# Varying a nanobody against a DjlA N-terminal domain protein

The target was the co-chaperone DjlA N-terminal domain-containing protein from Bacteroidales.

Target sequence: MIQFTTYEKYAIVSVLTQIMNADGIVDPKEEEFMDNFFAEQDIKIADLENCRSMDELISQQIVMQMSVEKLKYVHSLFLSMAEVDGYLHPKEQAIINRLIKMAKMTKGISPYYSL

Starting nanobody, numbered sequentially along the chain: QWQLVESGGGLVQAGGSLRLSCTASGFTFGIIMTGWYRQTAGNEREWVAFIFRNGNTNYADSVEGRFTISRDNAKNTVYLQMNSLKPEDTAVYYCAAYRFDEESRTSSRYWGQGTPVTVSS

Folding the sequences together gives this model.
Amino acid sequence: MIQFTTYEKYAIVSVLTQIMNADGIVDPKEEEFMDNFFAEQDIKIADLENCRSMDELISQQIVMQMSVEKLKYVHSLFLSMAEVDGYLHPKEQAIINRLIKMAKMTKGISPYYSL
Amino acid sequence: QWQLVESGGGLVQAGGSLRLSCTASGFTFGIIMTGWYRQTAGNEREWVAFIFRNGNTNYADSVEGRFTISRDNAKNTVYLQMNSLKPEDTAVYYCAAYRFDEESRTSSRYWGQGTPVTVSS
Repeated sequence: MIQFTTYEKYAIVSVLTQIMNADGIVDPKEEEFMDNFFAEQDIKIADLENCRSMDELISQQIVMQMSVEKLKYVHSLFLSMAEVDGYLHPKEQAIINRLIKMAKMTKGISPYYSL
Repeated sequence: QWQLVESGGGLVQAGGSLRLSCTASGFTFGIIMTGWYRQTAGNEREWVAFIFRNGNTNYADSVEGRFTISRDNAKNTVYLQMNSLKPEDTAVYYCAAYRFDEESRTSSRYWGQGTPVTVSS
């Protein structure tokens, strides 16, 4: 199964937070999604300050350099969180699409290939 | 205690090349990526290139195809080969390293002192 390092988990949480905050409106369903992810990954309250302190560019860079298998997982995770209320906000989709496009370019994968 | 030292900056004509070096001294444990930023007067630092522990690299669009980042682990040194230099590449270039401490679960970013690069037309 897919295993993330601690700094990878922190980067994923940081990017999820960036997506969730893109419109300035936090949906309670998005908060519940985040809480479920924290429980699944054994991310505790003490870890959250370290996640918040991770630089946004650095967190994105960590995600972009992940293996293709990890990128498929996190891409699906980001979309699932962003669509949790049944609507994918344009700013949230823009962040996700840009990040995944850049990750493909880093690996020499066509931006037109589906992960 | 722990330092990043840049070198290799200078004056070069447009179309020329320079190779910047960044050497880590003290310790290198916990470094997950190292890279380069650059800064022009009155502007924020912008990222240029990163190299990860596993060897993967990322480049800013403005330098893709012209700059190459590489690493020599035996020397604890990261290089930025800059080819086809343009006047707009003129900046102070900063080495940066990102460290993650598994025990304390904290991250930190360290900066070098910077090395000036001037590309004349």

All structures and binding effects described here were predicted by computation, and none was measured.

1. The first design changed asparagine 56 to serine and threonine 57 to leucine in CDR2, the nanobody's second binding loop. Asn56 had hydrogen-bonded to the backbone of target Gln65, while Thr57 only grazed target Thr106. The variant showed greatly reduced predicted binding compared with its parent, the starting nanobody. It could not be placed reliably on the target. Serine may have been too short to keep the hydrogen bond, but the leucine could also have been responsible.

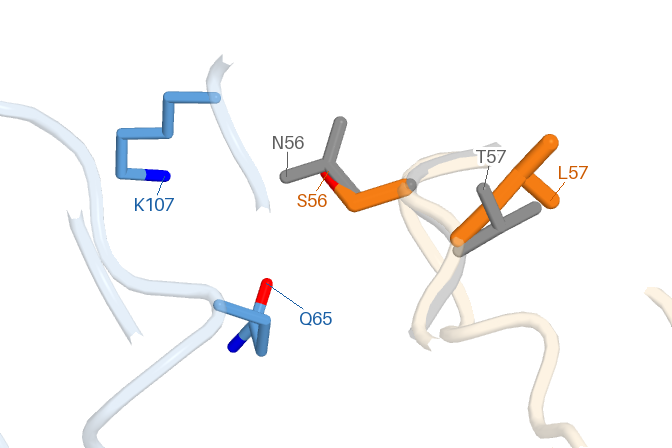
Asparagine 56 to serine and threonine 57 to leucine, overlaid on the parent's pose, with old side chains gray, new ones orange, and target Gln65 and Lys107 blue. Only one of the repeated predictions is pictured each time, with dashes for its possible hydrogen bonds; only those that persist from model to model count as bonds in the text.

2. This design changed arginine 105 to serine in CDR3. The arginine had rested against target Thr6 and Tyr10, formed a salt bridge with Asp47, and used its backbone to hydrogen-bond to Asn50. In the predictions, the change appeared to compromise binding severely. No convincing complex emerged, probably because serine offers neither a long chain for packing nor a positive charge.

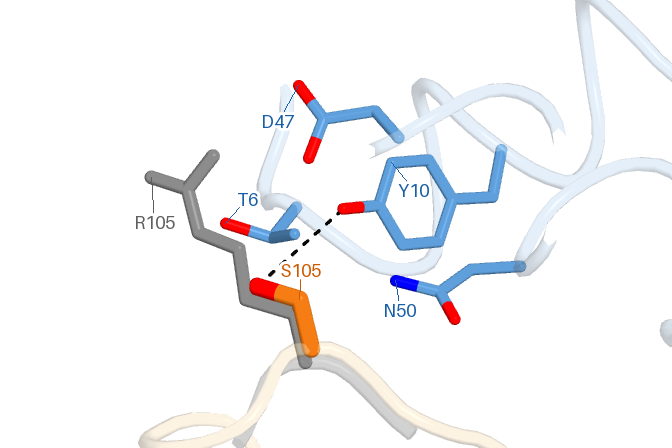
Arginine 105 to serine, with target Thr6, Tyr10, Asp47 and Asn50.

3. Farther along CDR3, a change of arginine 109 to valine replaced the salt-bridge partner of target Asp55. Following this change, predicted binding was sharply reduced. The nanobody's position became uncertain. A short, branched hydrocarbon presumably could not reach Asp55 or offer it any polar interaction.

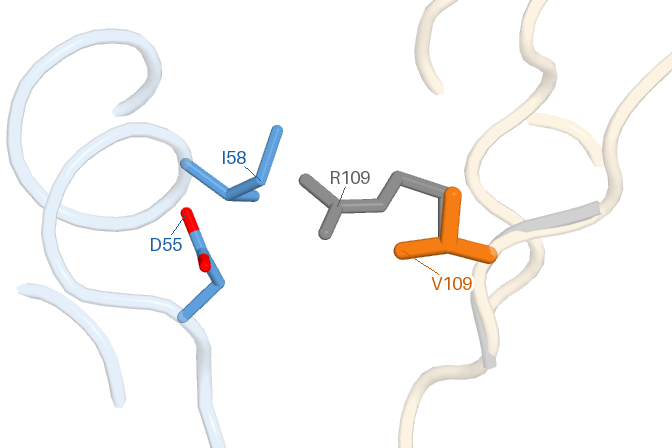
Arginine 109 to valine, overlaid on the parent's pose beside target Asp55 and Ile58.

4. Two CDR3 changes came together, phenylalanine 100 to isoleucine and arginine 105 to glycine. Phe100 had lain against target Thr6, Tyr7 and Tyr10, and Arg105 had engaged target Thr6, Tyr10, Asp47 and Asn50. The computed result was a large loss of binding relative to the parent. There was no dependable pose to inspect. Both changes trimmed side chains serving the same patch, which likely left it poorly covered.

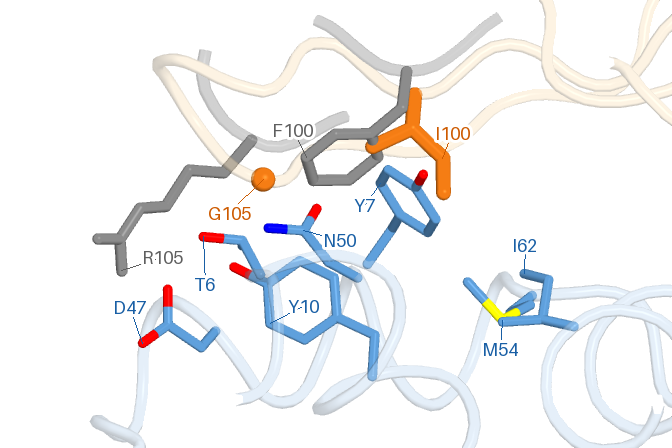
Phenylalanine 100 to isoleucine and arginine 105 to glycine, with target residues including Thr6, Tyr7, Tyr10 and Asp47.

5. The next design changed methionine 33 to isoleucine in CDR1 and arginine 105 to lysine in CDR3. Met33 had touched target Ile58 and Gln61, while Arg105 had spanned target Thr6, Tyr10, Asp47 and Asn50. This variant showed improved predicted binding and became the parent. Ile33 kept the contact with target Ile58, and Lys105 kept those with target Tyr10 and Asn50. Elsewhere, nanobody Phe50 gained packing against target Leu57, and nanobody Asp61 formed a salt bridge with target Lys101. The less flexible isoleucine may have suited the hydrophobic surface while lysine preserved length and charge, but neither change can be credited alone.

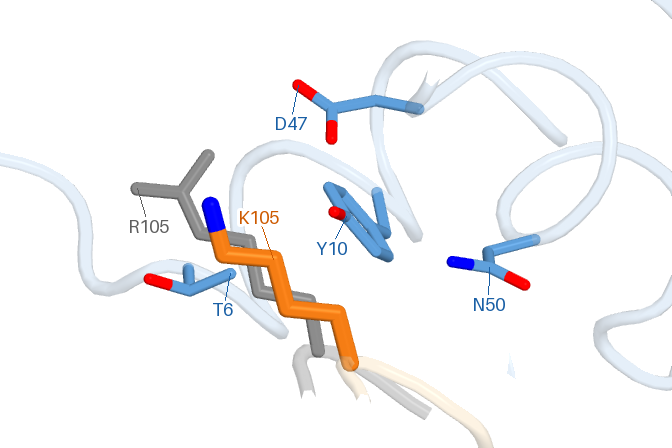
Arginine 105 to lysine, with target Thr6, Tyr10, Asp47 and Asn50.

6. This design changed arginine 53 to tyrosine in CDR2 and serine 104 to threonine in CDR3. Arg53 had made no lasting contact with the target, and Ser104 only brushed target Asn50. According to the modelling, the pair appeared to weaken binding greatly. No reliable bound arrangement was found, and the sparse contacts of the old residues do not explain why.

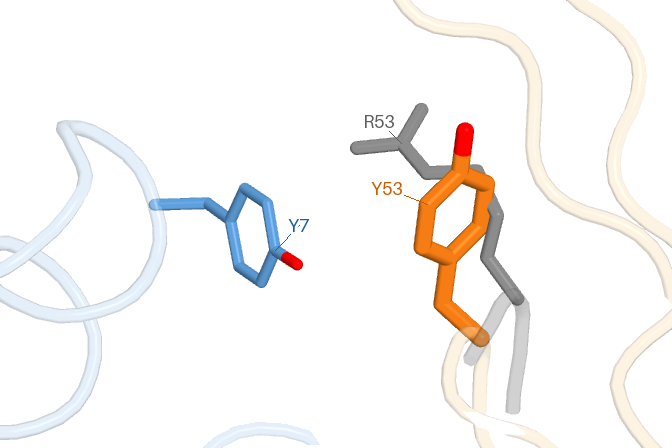
Arginine 53 to tyrosine, overlaid on the parent's pose near target Tyr7.

7. A change of phenylalanine 100 to leucine replaced the CDR3 ring that sat against target Thr6, Tyr7 and Tyr10. Afterward, predicted binding was much reduced. The complex could not be modelled with confidence. Leucine is also hydrophobic, so the two target tyrosines may need the broad, flat face of an aromatic ring.

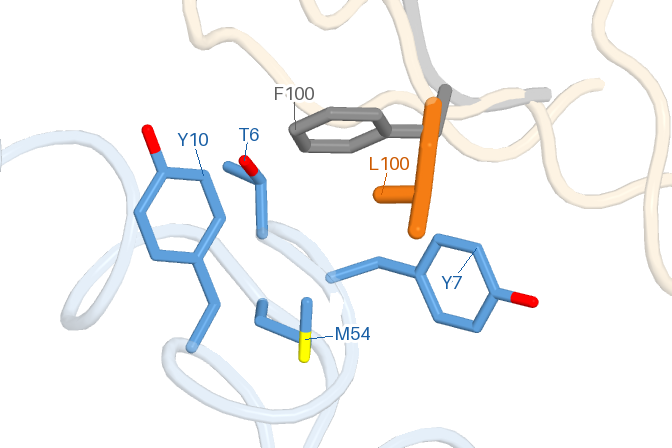
Phenylalanine 100 to leucine, with target Thr6, Tyr7, Tyr10 and Met54.

8. In CDR2, phenylalanine 52 to tyrosine added a hydroxyl to a ring that had leaned on target Gln61 and Gln65. When binding was computed, the result was a heavy loss against the parent. The variant had no well-defined placement. The hydroxyl may have crowded the target or been buried without a hydrogen-bond partner.

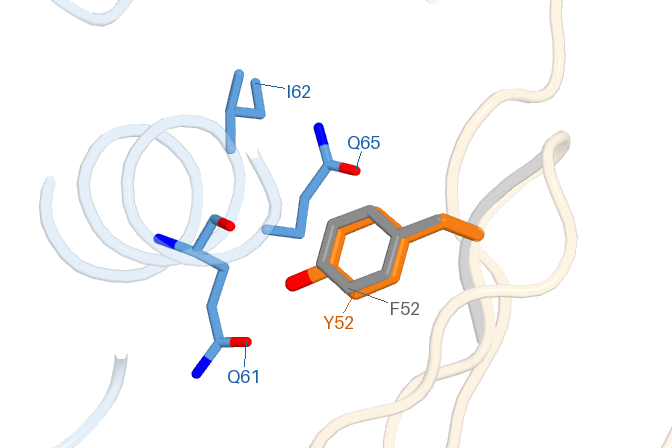
Phenylalanine 52 to tyrosine, overlaid on the parent's pose with target Gln61, Ile62 and Gln65.

9. Also in CDR2, this design changed asparagine 56 to aspartate and asparagine 58 to alanine. Asn56 had hydrogen-bonded to both the backbone and side chain of target Gln65, and Asn58 to target Gln61. The variant showed far weaker predicted binding. Its contacts could not be assigned reliably. An asparagine side chain can both donate and accept hydrogen bonds, whereas aspartate only accepts and alanine does neither, so either change could have disrupted this polar patch.

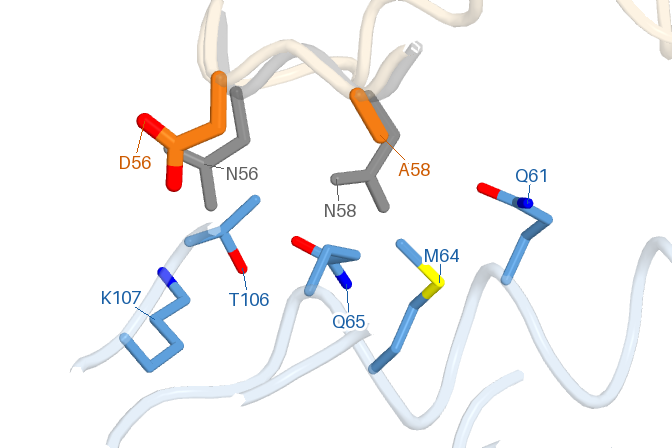
Asparagine 56 to aspartate and asparagine 58 to alanine, overlaid on the parent's pose with target residues including Gln61, Gln65 and Thr106.

10. The change of serine 104 to lysine altered a CDR3 residue that had only skimmed target Asn50. In the predictions it appeared to boost binding, and it joined Ile33 and Lys105 in the parent. The new lysine likewise made only glancing contact with Asn50. Nanobody Phe52 gained packing against target Ile62, while nanobody Trp47 and Asp61 lost their respective contacts with target Met102 and Lys101. These mixed shifts do not account for the gain.

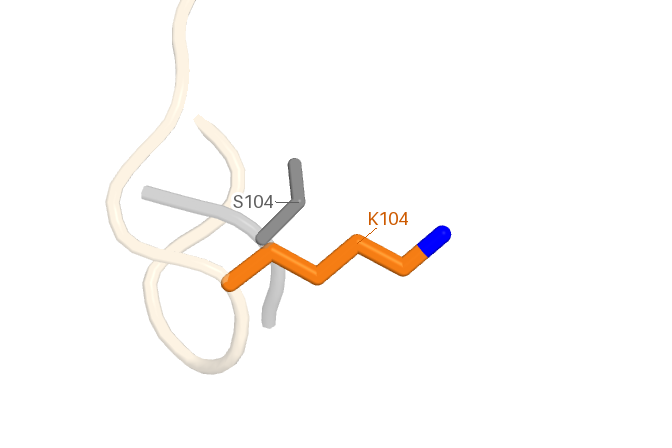
Serine 104 to lysine, with no target residue close enough to be drawn.

11. Next door, lysine 105 to glycine removed a side chain altogether. In this parent, Lys105 had lain against target Tyr10, paired with the charge of Asp47 and bonded through its backbone to Asn50. Following the change, modelled binding fell steeply. No trustworthy pose remained. Glycine can still make backbone hydrogen bonds, so the likelier costs were lost packing, lost charge and a floppier loop.

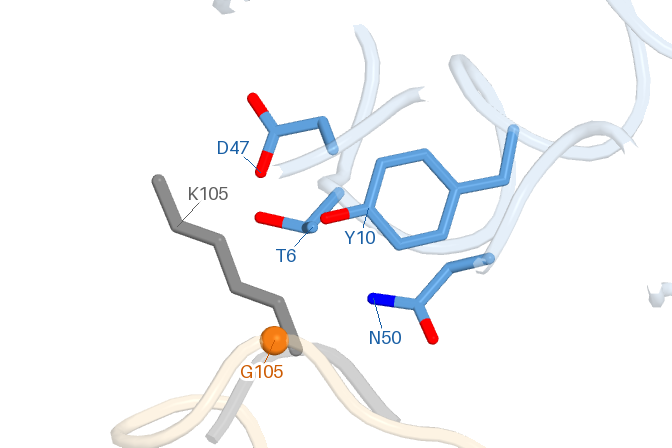
Lysine 105 to glycine, with target Thr6, Tyr10, Asp47 and Asn50.

12. This design changed phenylalanine 100 to tyrosine, at the CDR3 contact with target Thr6, Tyr7 and Tyr10. The predicted result was a large loss of binding relative to the parent. The nanobody's placement was again unresolved. Since the ring was retained, the polar hydroxyl at its tip seems to have suited this site poorly.

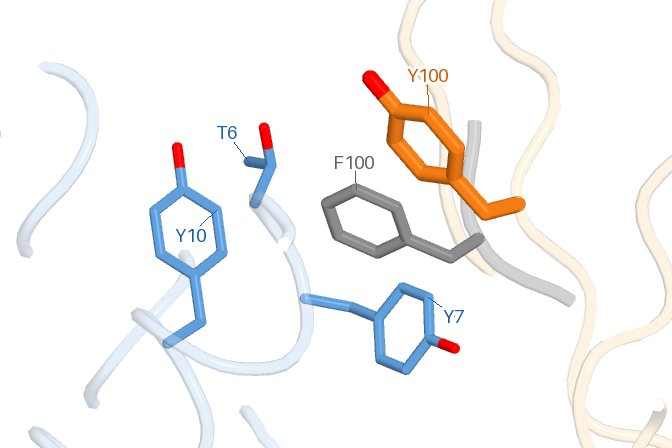
Phenylalanine 100 to tyrosine, overlaid on the parent's pose with target Thr6, Tyr7 and Tyr10.

13. A single CDR2 change, asparagine 56 to histidine, replaced the amide that had hydrogen-bonded to the backbone and side chain of target Gln65. The variant showed reduced predicted binding. His56 rested against Gln65 without either bond, and nanobody Asn58 lost a hydrogen bond to target Thr106. Simple packing was apparently a poor substitute for well-aligned polar contacts.

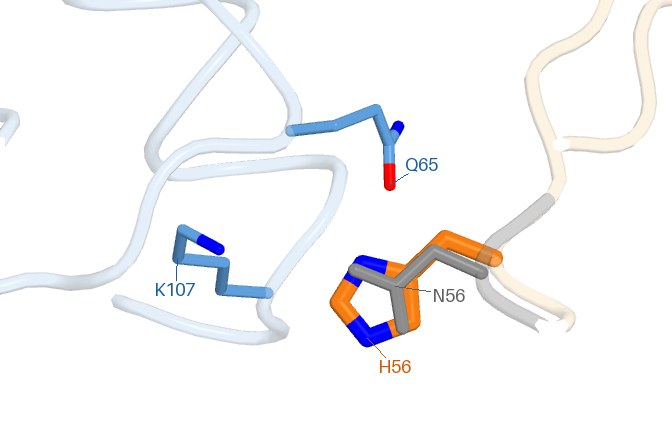
Asparagine 56 to histidine, with target Gln65 and Lys107.

14. This design combined phenylalanine 50 to isoleucine in CDR2 with lysine 105 to histidine in CDR3. Phe50 had covered target Leu57, Ile58 and Gln61, and Lys105 had met target Tyr10, Asp47 and Asn50. By the calculations, the changes appeared to compromise binding badly. They yielded no credible bound structure. Isoleucine covers less surface than phenylalanine, and histidine is shorter than lysine and mostly uncharged, so either may have contributed.

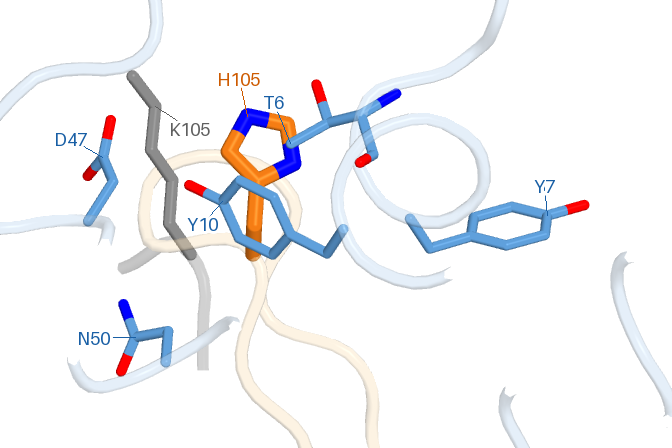
Lysine 105 to histidine, overlaid on the parent's pose with target Thr6, Tyr7, Tyr10, Asp47 and Asn50.

15. In CDR3, arginine 109 to tyrosine replaced the residue that formed a salt bridge with target Asp55. Following this change, predicted binding was enhanced, and the design became the parent. Tyr109 hydrogen-bonded to the backbone of target Asp55 and lay against both Asp55 and Ile58. Nanobody Phe50 and Phe52 lost their respective contacts with target Ile58 and Ile62. Together with the valine result, this suggests that reach and a polar group mattered more here than charge, with the ring adding useful packing.

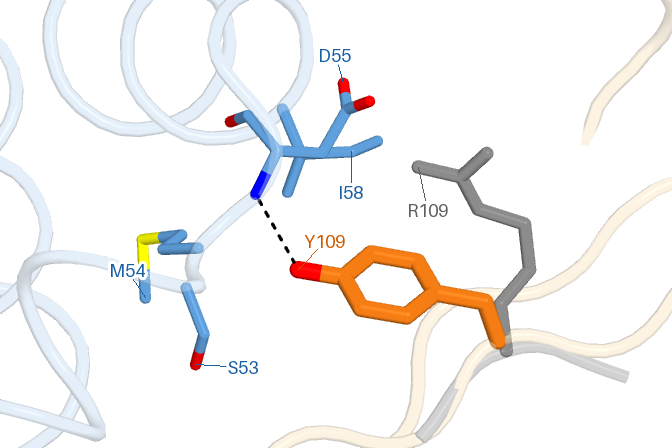
Arginine 109 to tyrosine, with target Ser53, Met54, Asp55 and Ile58.

16. This design changed serine 107 to phenylalanine, at a CDR3 position that had scarcely reached target Met54. The computed outcome was a large loss of binding against the parent. The ring packed against target Tyr7, Tyr10, Asn50 and Met54, and the nanobody shifted. Its Phe52 gained contact with target Ile62, and its Asn56 and Tyr98 bonded to the target backbone at Gln65 and Asp55, respectively. However, its Phe100 lost target Thr6 and Tyr10, and its Asn58 lost the bond to target Thr106. The new ring probably competed with Phe100 for the same surface, costing more than the added contacts returned.

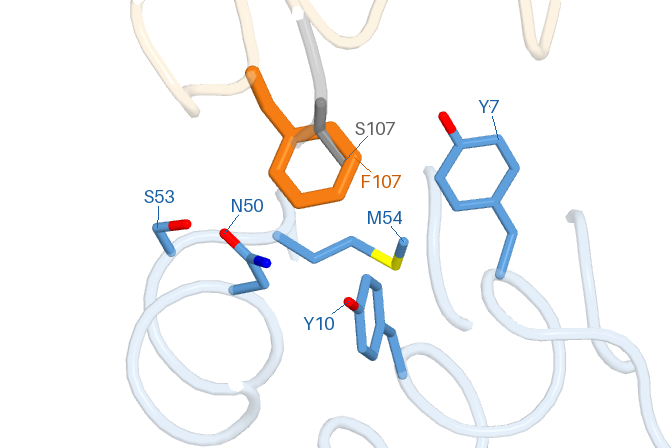
Serine 107 to phenylalanine, with target Tyr7, Tyr10, Asn50, Ser53 and Met54.

17. Phenylalanine 100 to tyrosine was tried again, now in the parent carrying Tyr109, where Phe100 still sat against target Thr6, Tyr7 and Tyr10. The variant showed reduced predicted binding, though the drop was smaller than before. Tyr100 kept those contacts and added a hydrogen bond to target Tyr10. Nanobody Arg45 gained a salt bridge with target Asp55 and packing against Leu57, and nanobody Tyr98 reached target Met54. Meanwhile, nanobody Phe50 lost target Leu57, and nanobody Lys105 lost target Tyr10. Accommodating the hydroxyl may have disturbed more valuable packing, although the contacts alone do not settle this.

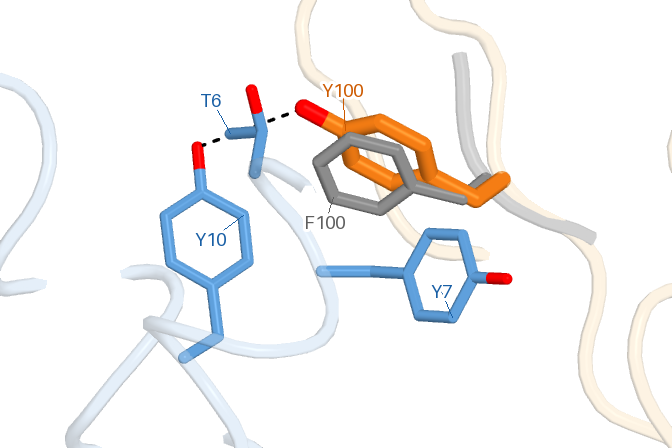
Phenylalanine 100 to tyrosine, with target Thr6, Tyr7 and Tyr10.

The best design overall was design 15, which carried methionine 33 to isoleucine, serine 104 to lysine, arginine 105 to lysine and arginine 109 to tyrosine. It was predicted to bind far better than the starting nanobody, and its interface was modelled with confidence.

Final sequence: QWQLVESGGGLVQAGGSLRLSCTASGFTFGIIITGWYRQTAGNEREWVAFIFRNGNTNYADSVEGRFTISRDNAKNTVYLQMNSLKPEDTAVYYCAAYRFDEEKKTSSYYWGQGTPVTVSS

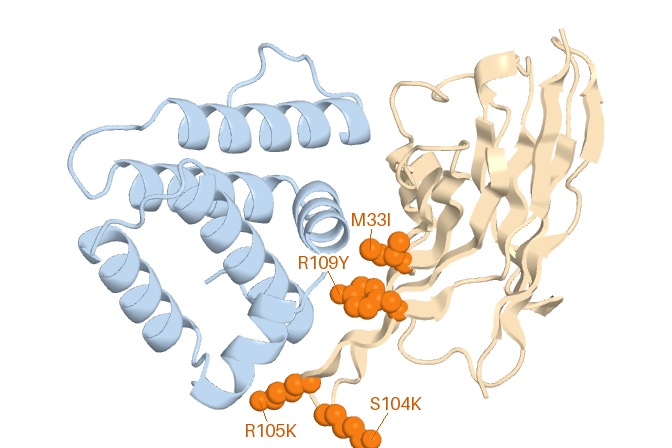
The whole final complex, with the target pale blue, the nanobody pale orange and the side chains that differ from the start as orange spheres.

Against target Thr6, Tyr7 and Tyr10, the predictions favored phenylalanine at nanobody position 100 and a long, positive side chain at 105, with nanobody Ile32 alongside. Around target Asp55, Leu57 and Ile58, they favored tyrosine at nanobody position 109, which offered both packing and a hydrogen bond. The nanobody's Ile33, Tyr37, Trp47, Phe50 and Tyr98 completed that hydrophobic cover, though none was tested alone. Facing target Gln61, Gln65 and Thr106, the preferred nanobody residues were Phe52 for packing and Asn56 and Asn58 for hydrogen bonds. Lysine was also favored at nanobody position 104, for no clear structural reason.

The predictions argued against shortening the nanobody's side chains at 105 or 109, removing the ring at 100, adding a hydroxyl at 52 or 100, replacing the amide at 56, or putting a bulky ring at 107. Extra contacts were no guarantee of better predicted binding when they came at the expense of the packing around target Tyr10.